Redesigning a minibinder against a bacterial M17 peptidase domain

The target was a bacterial peptidase M17 leucyl aminopeptidase N-terminal domain-containing protein: MKILVDTRDPGSIFSEFPVLWCFSDERPLKGMTGLLDWRLDTAISRLLMDGTLGGRWGEKVLICGFDAALPEGFLLVGLGPMGEFDEEKMREAGRLIARTMVNLKKRAVCMALPGSGIPGFDTSVVAEHFLHGLILEARDVEFTPTFLCSGYDVDEALLGFQKTKVSLKAHLQTDIIQVKS

The starting binder had 63 residues: MKRRRVVIHINDSKTITVTVYEEDDKYYVSILFKNDDTGDRYLYYFVFDKDGNLLRFLFFKFL

Here is the predicted structure of the unmutated complex.
């Protein structure tokens, strides 16, 4: 599997099918989800506060705008409570998104790592376990994820991705490619 | 911030939930359609100014 690592500006998330994450108890929304929510006049936050969106584990919402400023749509995926998001949940999140992209017939996707921008989540640990679940679930499918990383998170993300590449090299080929800016 | 919510029971499995927020001279209106038999849920989300002009429209499809 080829995976792309992109450190360009946040607008790059709209270059492929965007996937965003939220925890059920995340207040305020952080990272790429928080940035997009701000552009949506806090629509996601308002719906979370009134309970219309739950952020529950595995909740998947396709969100579309009909004005010229929005992409054709993006996927918001719930991760449940932040305190329950351990290494096994990180792997399950990778499996979940791989399965979801197969069902949606998407071969290219752009996402932030789950938990990015939130204190208490180690970027290298998330990168390692999320990719591990994703690769194994999508091993028989032509699928190219792009991970949008901030400049100060990128080295930790690459470390985690490399650990999974090494651990799986006996069974799977993984190419980690940085997108040139 | 004022919030109003009305739940309309179409039948035993189908509901419509209308939620209205008023904040900073804007109206935030959401309309949630839910069918418990099929699991279908979708949401229309509107933002209006104080004069009734549509400022934003979003559609949410629960998968």
């Amino acid at each position: 599997m080829k995976i792309l690592v992109d450190t360009r500006d946040p607008g790059s998330i709209f270059s492929e099918f965007p996937v965003l994450w939220c925890f059920s108890d995340e207040r305020p929304l952080k990272g790429m989800t928080g940035l997009l929510d701000w552009r949506l006049d806090t629509a996601i936050s308002r719906l979370l506060m009134d309970g219309t969106l739950g952020g529950r584990w595995g909740e998947k919402v396709l969100i579309c705008g009909f004005d010229a400023a929005l992409p054709e749509g993006f996927l918001l995926v719930g991760l449940g409570p932040m305190g329950e998001f351990d290494e096994e949940k990180m792997r399950e999140a990778g499996r979940l998104i791989a399965r979801t992209m197969v069902n949606l017939k998407k071969r290219a996707v752009c996402m932030a790592l789950p938990g990015s921008g939130i204190p208490g989540f180690d970027t290298s640990v998330v990168a390692e376990h999320f990719l591990h679940g994703l690769i194994l679930e999508a091993r028989d499918v032509e699928f190219t994820p792009t991970f949008l990383c901030s400049g100060y998170d990128v080295d930790e993300a690459l470390l985690g991705f490399q650990k999974t590449k090494v651990s799986l090299k006996a069974h799977l080929q993984t190419d980690i490619i940085q997108v040139k800016s | 911030m004022k919030r109003r919510r009305v739940v309309i029971h179409i039948n035993d499995s189908k509901t419509i939930t209308v939620t209205v927020y008023e904040e900073d001279d804007k109206y935030y209106v959401s309309i949630l359609f839910k069918n418990d038999d099929t699991g279908d849920r979708y949401l229309y989300y509107f933002v209006f100014d104080k004069d009734g002009n549509l400022l934003r429209f979003l559609f949410f499809k629960f998968l």

In the starting model, the binder's fifth strand and tail paired with the target strand from K60 to C64. Its sheet covered a hydrophobic patch including target L40, L47, V61 and I63, bordered by the charged D41, R46 and D50. However plausible, all structures and binding effects here were computed, not measured. Each candidate was built from and compared with the reference, the best design up to that point.

1. The first candidate combined Y21V, L32I, L43M and L58H. Binder Y21 had grazed target R46, L32 had no stable partner, L43 lay against target L47 and T52, and L58 against target L40. The variant was predicted to perform far worse than the reference. M43 kept its contacts and H58 added target F66, but binder R56 lost its hold on target R39, L40 and D67. A polar ring may have suited this hydrophobic spot poorly.

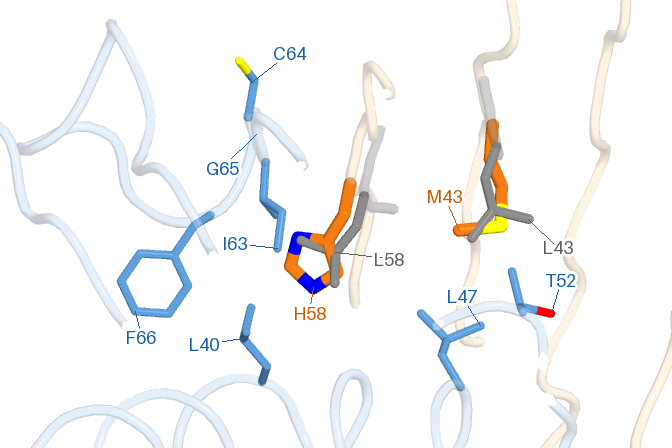
L58H and L43M near target L40, L47, T52 and F66, with old side chains gray, new ones orange and target residues blue. Here and below, any dashes link polar atoms that lie close in one sampled model; the text goes by what most predictions agree on, which may be fewer bonds.

2. Next came Y45F and F59L. Y45, on strand 4, had rested on target A43 and L47, while F59 made a backbone hydrogen bond to target C64. The changes yielded a predicted binder about equivalent to the reference, which stayed. Both positions kept those contacts, which apparently needed neither the hydroxyl at 45 nor the ring at 59.

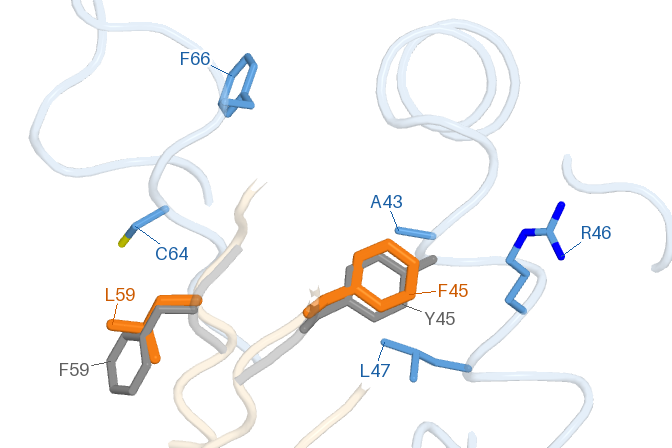
Y45F and F59L beside target A43, L47 and C64.

3. Consider Y28R, L43S, F57L and L58E. Y28 had touched target R46, L43 target L47 and T52, F57 target F66, and L58 target L40. Predicted binding worsened greatly. R28 formed a salt bridge with target D41 but approached the like-charged R46, S43 lost most packing, and binder R56 lost both salt bridges. E58 hydrogen-bonded to the target G65 backbone, yet its charge against L40 was probably costly.

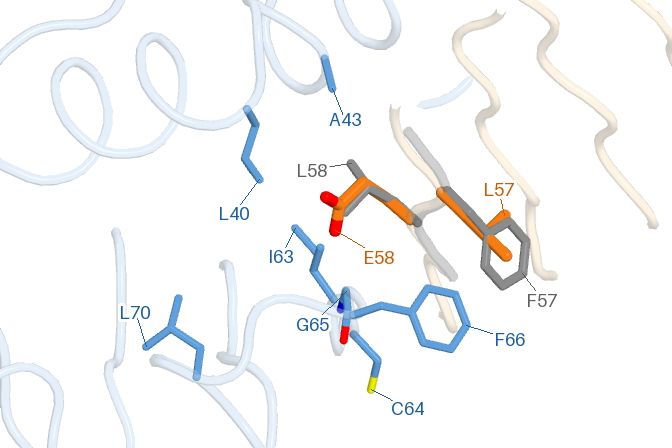
L58E and F57L near target L40, G65 and F66.

4. R56K, F60L, K61H and F62L all altered strand 5. Binder R56 had engaged target R39, L40, D41 and D67, K61 had paired with target L62, and the phenylalanines had covered target L47, L53, V61 and I63. With these changes, the complex was expected to be less stable. K56 kept only target L40, while the others retained their partners. Lost polar bonds or the smaller surface of leucine could have explained the decline.

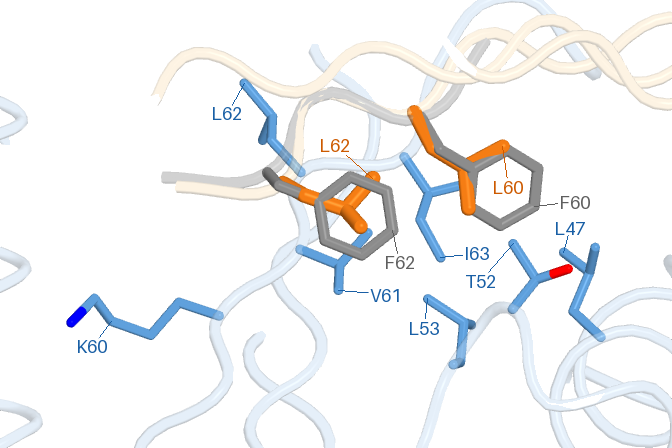
F60L and F62L against target L47, L53, V61 and I63.

5. R5E and Y28W replaced a strand 1 arginine bridged to target D50 and a strand 3 ring lying on target R46. In the prediction, the variant performed on par with the reference and was not kept. W28 still covered target R46, while E5 left the interface, suggesting that the salt bridge was dispensable.

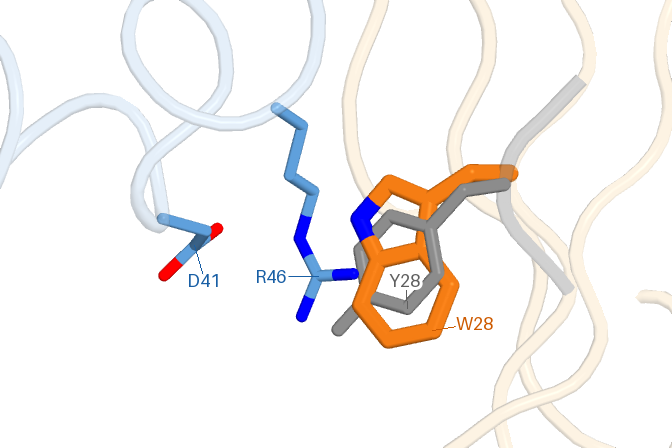
Y28W beside target D41 and R46.

6. S30G and L43I changed a strand 3 serine without lasting contacts and the strand 4 leucine on target L47 and T52. They yielded much the same predicted affinity, so the reference stood. I43 kept only target T52, but binder L32, F62 and L63 gained packing, perhaps in compensation.

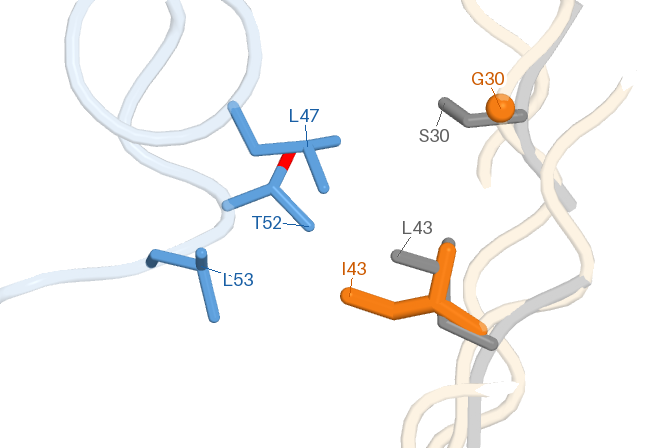
L43I and S30G near target L47, T52 and L53.

7. Take E23D, L43A, F59L and K61L. E23 had bridged to target R46, L43 had covered target L47 and T52, and F59 and K61 had paired with the target backbone. Predicted binding hardly moved, and the reference remained. The bridge and most packing at 43 disappeared, but L61 leaned on target L62 and polar bonds formed to target D41 and D50. Gains and losses may have balanced.

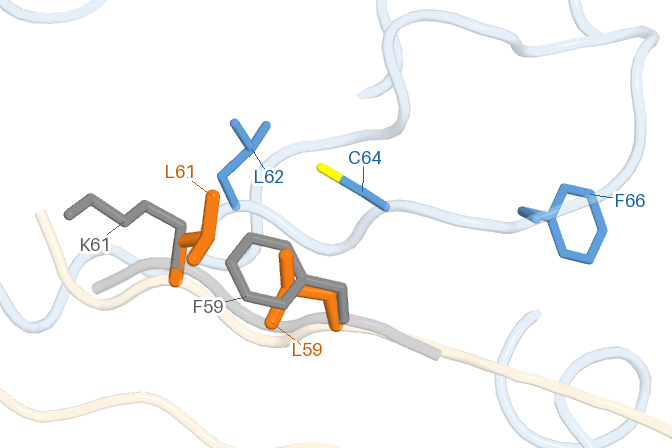
K61L and F59L alongside target L62, C64 and F66.

8. This candidate carried R3Y, E23A, L58D and L63I. R3 had contacted target D50, E23 target R46, L58 target L40, and the terminal L63 target K60 and L104. The resulting complex was predicted to be much less stable. I63 preserved its contacts, but Y3 and A23 disengaged, D58 only skimmed the target, and binder R56 lost both salt bridges. An acid at 58 again seemed a poor substitute for leucine.

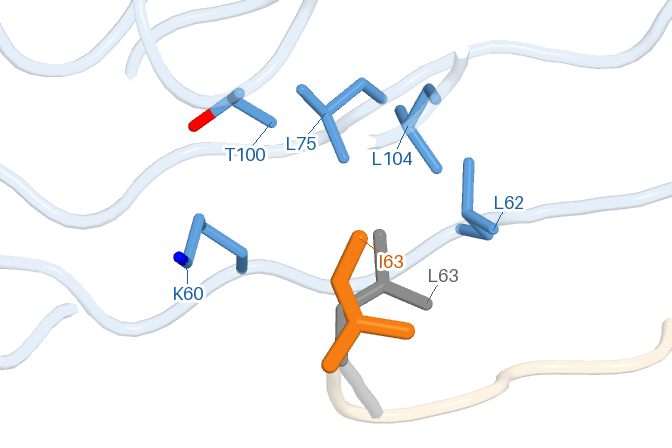
L63I near target K60, L62 and L104.

9. S30Y, L58Q, F62Y and L63M came together. S30 had lacked a firm partner, L58 had met target L40, F62 target L53 and V61, and L63 target K60 and L104. The variant was computed to perform worse than the reference. Y30 reached target L47 and D50, and Y62 hydrogen-bonded to the target T52 backbone, but binder R56 again lost its salt bridges. Every polar replacement of L58 had accompanied a decline, implicating that position without isolating it.

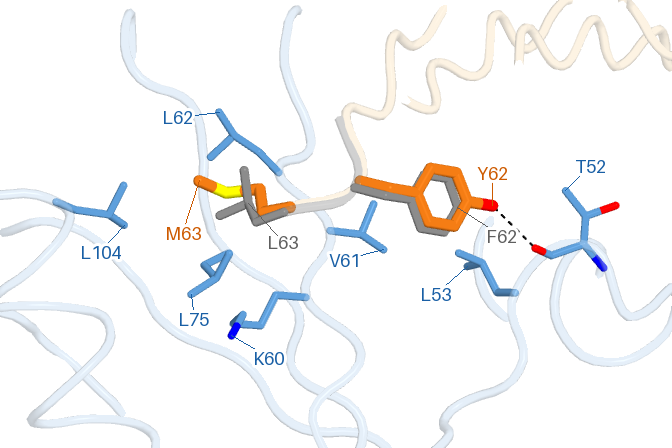
F62Y and L63M near target T52, L53, V61 and L104.

10. The next changes were R3M, Y21M, K26R and K61L. R3 had rested on target D50, Y21 had brushed target R46, K26 had no regular partner, and K61 had paired with target L62. The set yielded a tighter predicted binder, which became the reference. M21, on strand 2, settled against target R46, M3 and R26 made only glancing contacts, and L61 kept the backbone bond. Flexible methionine may have fitted the arginine's aliphatic stem, though no change was tested alone.

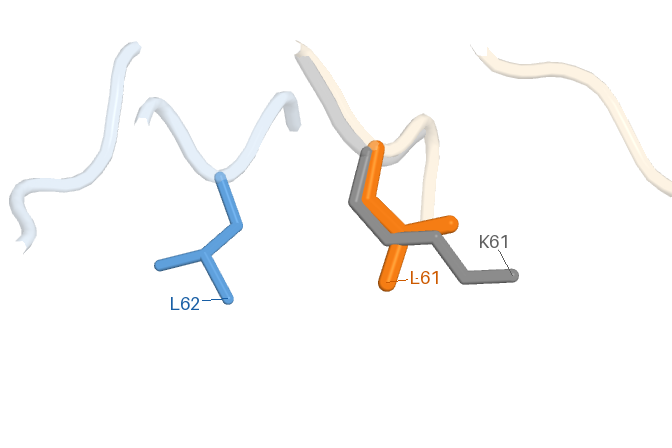
K61L beside target L62.

11. Consider R5K, Y42F, F59L and F60V. R5 had gripped target D50, Y42 had no persistent contact, F59 had lain on target C64 and F66, and F60 on target L47, V61 and I63. Modelled binding worsened. K5 scarcely reached target D50, L59 kept only its backbone bond, and V60 lost target L47. Any of these losses could have contributed.

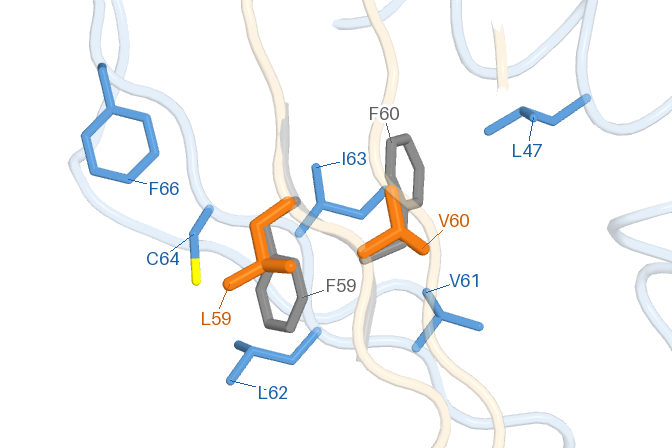
F60V and F59L near target L47, V61, I63 and C64.

12. F59L and F60V were then tried on their own, removing the rings on target C64 and F66 and on target L47, V61 and I63. The complex was again expected to be less stable than the reference. V60 once more fell short of target L47. Since F59L had been tolerated in other combinations, the small valine was the likelier cause.

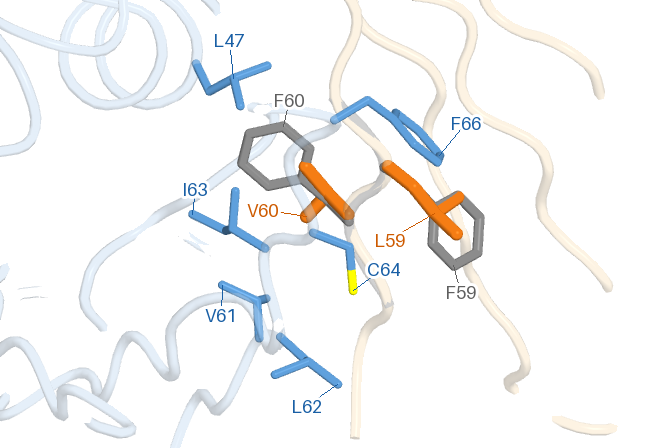
F60V and F59L with target L47, V61, I63 and F66.

13. F57K and F59L replaced two strand 5 rings that had touched target F66, with F59 also on target C64. The variant was predicted to perform about as well as the reference, which was retained. K57 grazed target C64 and G65, and L59 held the strand pairing, so neither ring appeared essential.

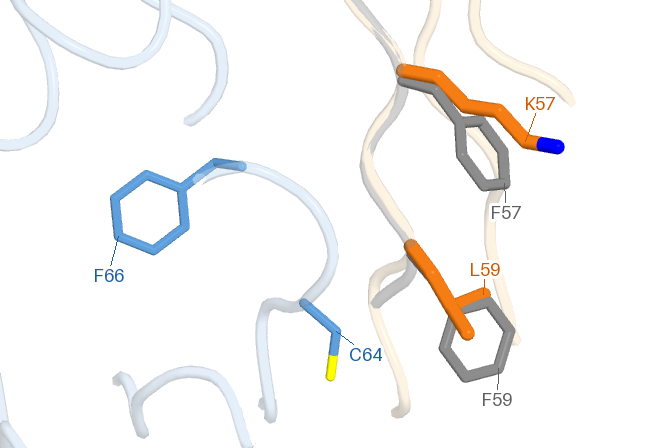
F59L and F57K beside target C64 and F66.

14. Y45F and F57K changed the tyrosine on target A43 and L47 and the phenylalanine on target F66. They yielded tighter predicted binding, and both were carried forward. F45 added target R46, while K57 lay against target F66, presumably through its aliphatic stem. Losing the hydroxyl may have let the ring seat better. However, each change had been neutral alongside F59L, and the contacts did not fully explain the difference.

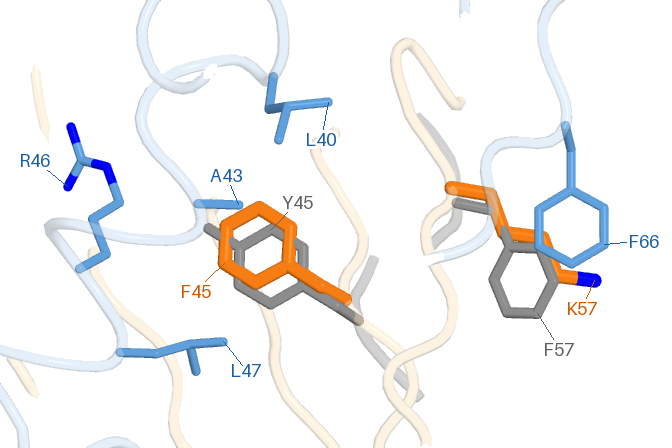
Y45F and F57K near target A43, R46, L47 and F66.

15. Take D24G, S30I, L43A and F59L. D24 had sat in a loop without a stable partner, S30 had skimmed target L47 and D50, L43 had touched target L47, and F59 target C64 and F66. Predicted binding improved, making this the reference. I30 pressed against target R46, L47 and D50, A43 largely withdrew, and binder T19 and R41 gained polar bonds to target D50 and E59. Because L43A and F59L had appeared in a neutral candidate, hydrophobic bulk at 30 was a plausible but unproven contributor.

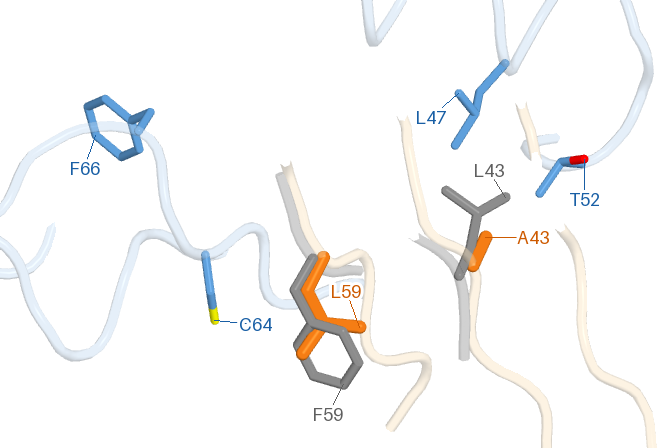
F59L and L43A near target L47, T52, C64 and F66.

16. I30V and F45L trimmed two side chains that had shared target R46 and L47, with I30 also on target D50 and F45 on target A43. With both changes, the modelled complex was less stable. Neither new residue reached target R46, and V30 and binder T19 lost target D50. The smaller side chains probably covered this helix too thinly.

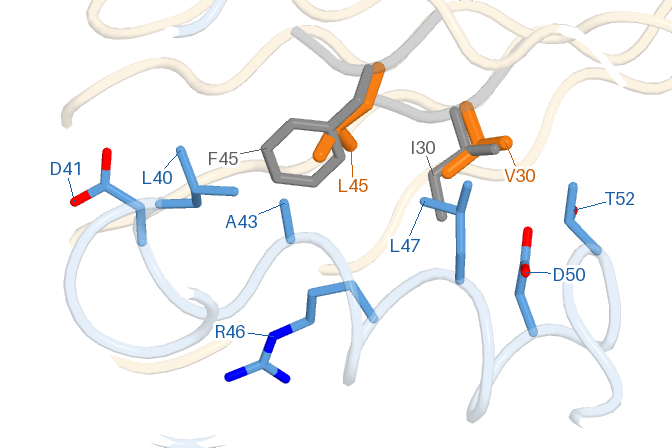
F45L and I30V against target A43, R46, L47 and D50.

The best design was candidate 15, predicted to bind far better than the start, with a confidently modelled interface. It carried R3M, Y21M, D24G, K26R, S30I, L43A, Y45F, F57K, F59L and K61L: MKMRRVVIHINDSKTITVTVMEEGDRYYVIILFKNDDTGDRYAYFFVFDKDGNLLRKLLFLFL

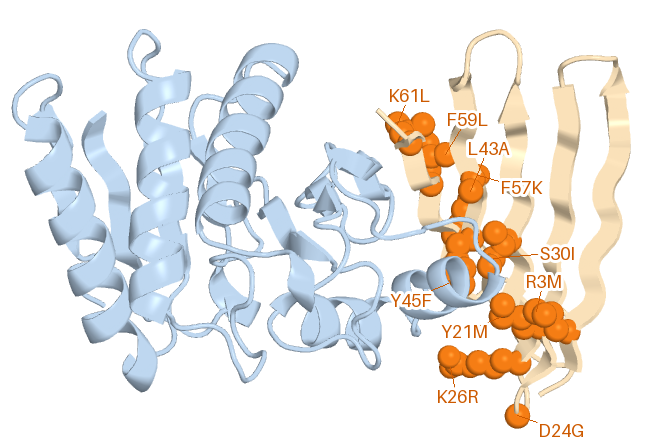
The final complex, with the target pale blue, the binder pale orange and side chains that differ from the start as orange spheres.

Overall, the predictions favored a binder whose backbone at 59, 61 and 63 paired with target C64, L62 and K60, supported by hydrophobic side chains: leucine at 58 against target L40, and phenylalanines at 60 and 62 over target L47, L53, V61 and I63. Along the target helix bearing R46, they favored methionine at 21, an aromatic ring at 28, isoleucine at 30 and phenylalanine at 45. At the rim, arginine at binder position 56 complemented target D41. Binder positions 43, 57 and 59 were more forgiving. The changes to avoid, all judged in combinations, were polar or acidic residues at 58, smaller side chains at 60, and shrinking 30 and 45 together.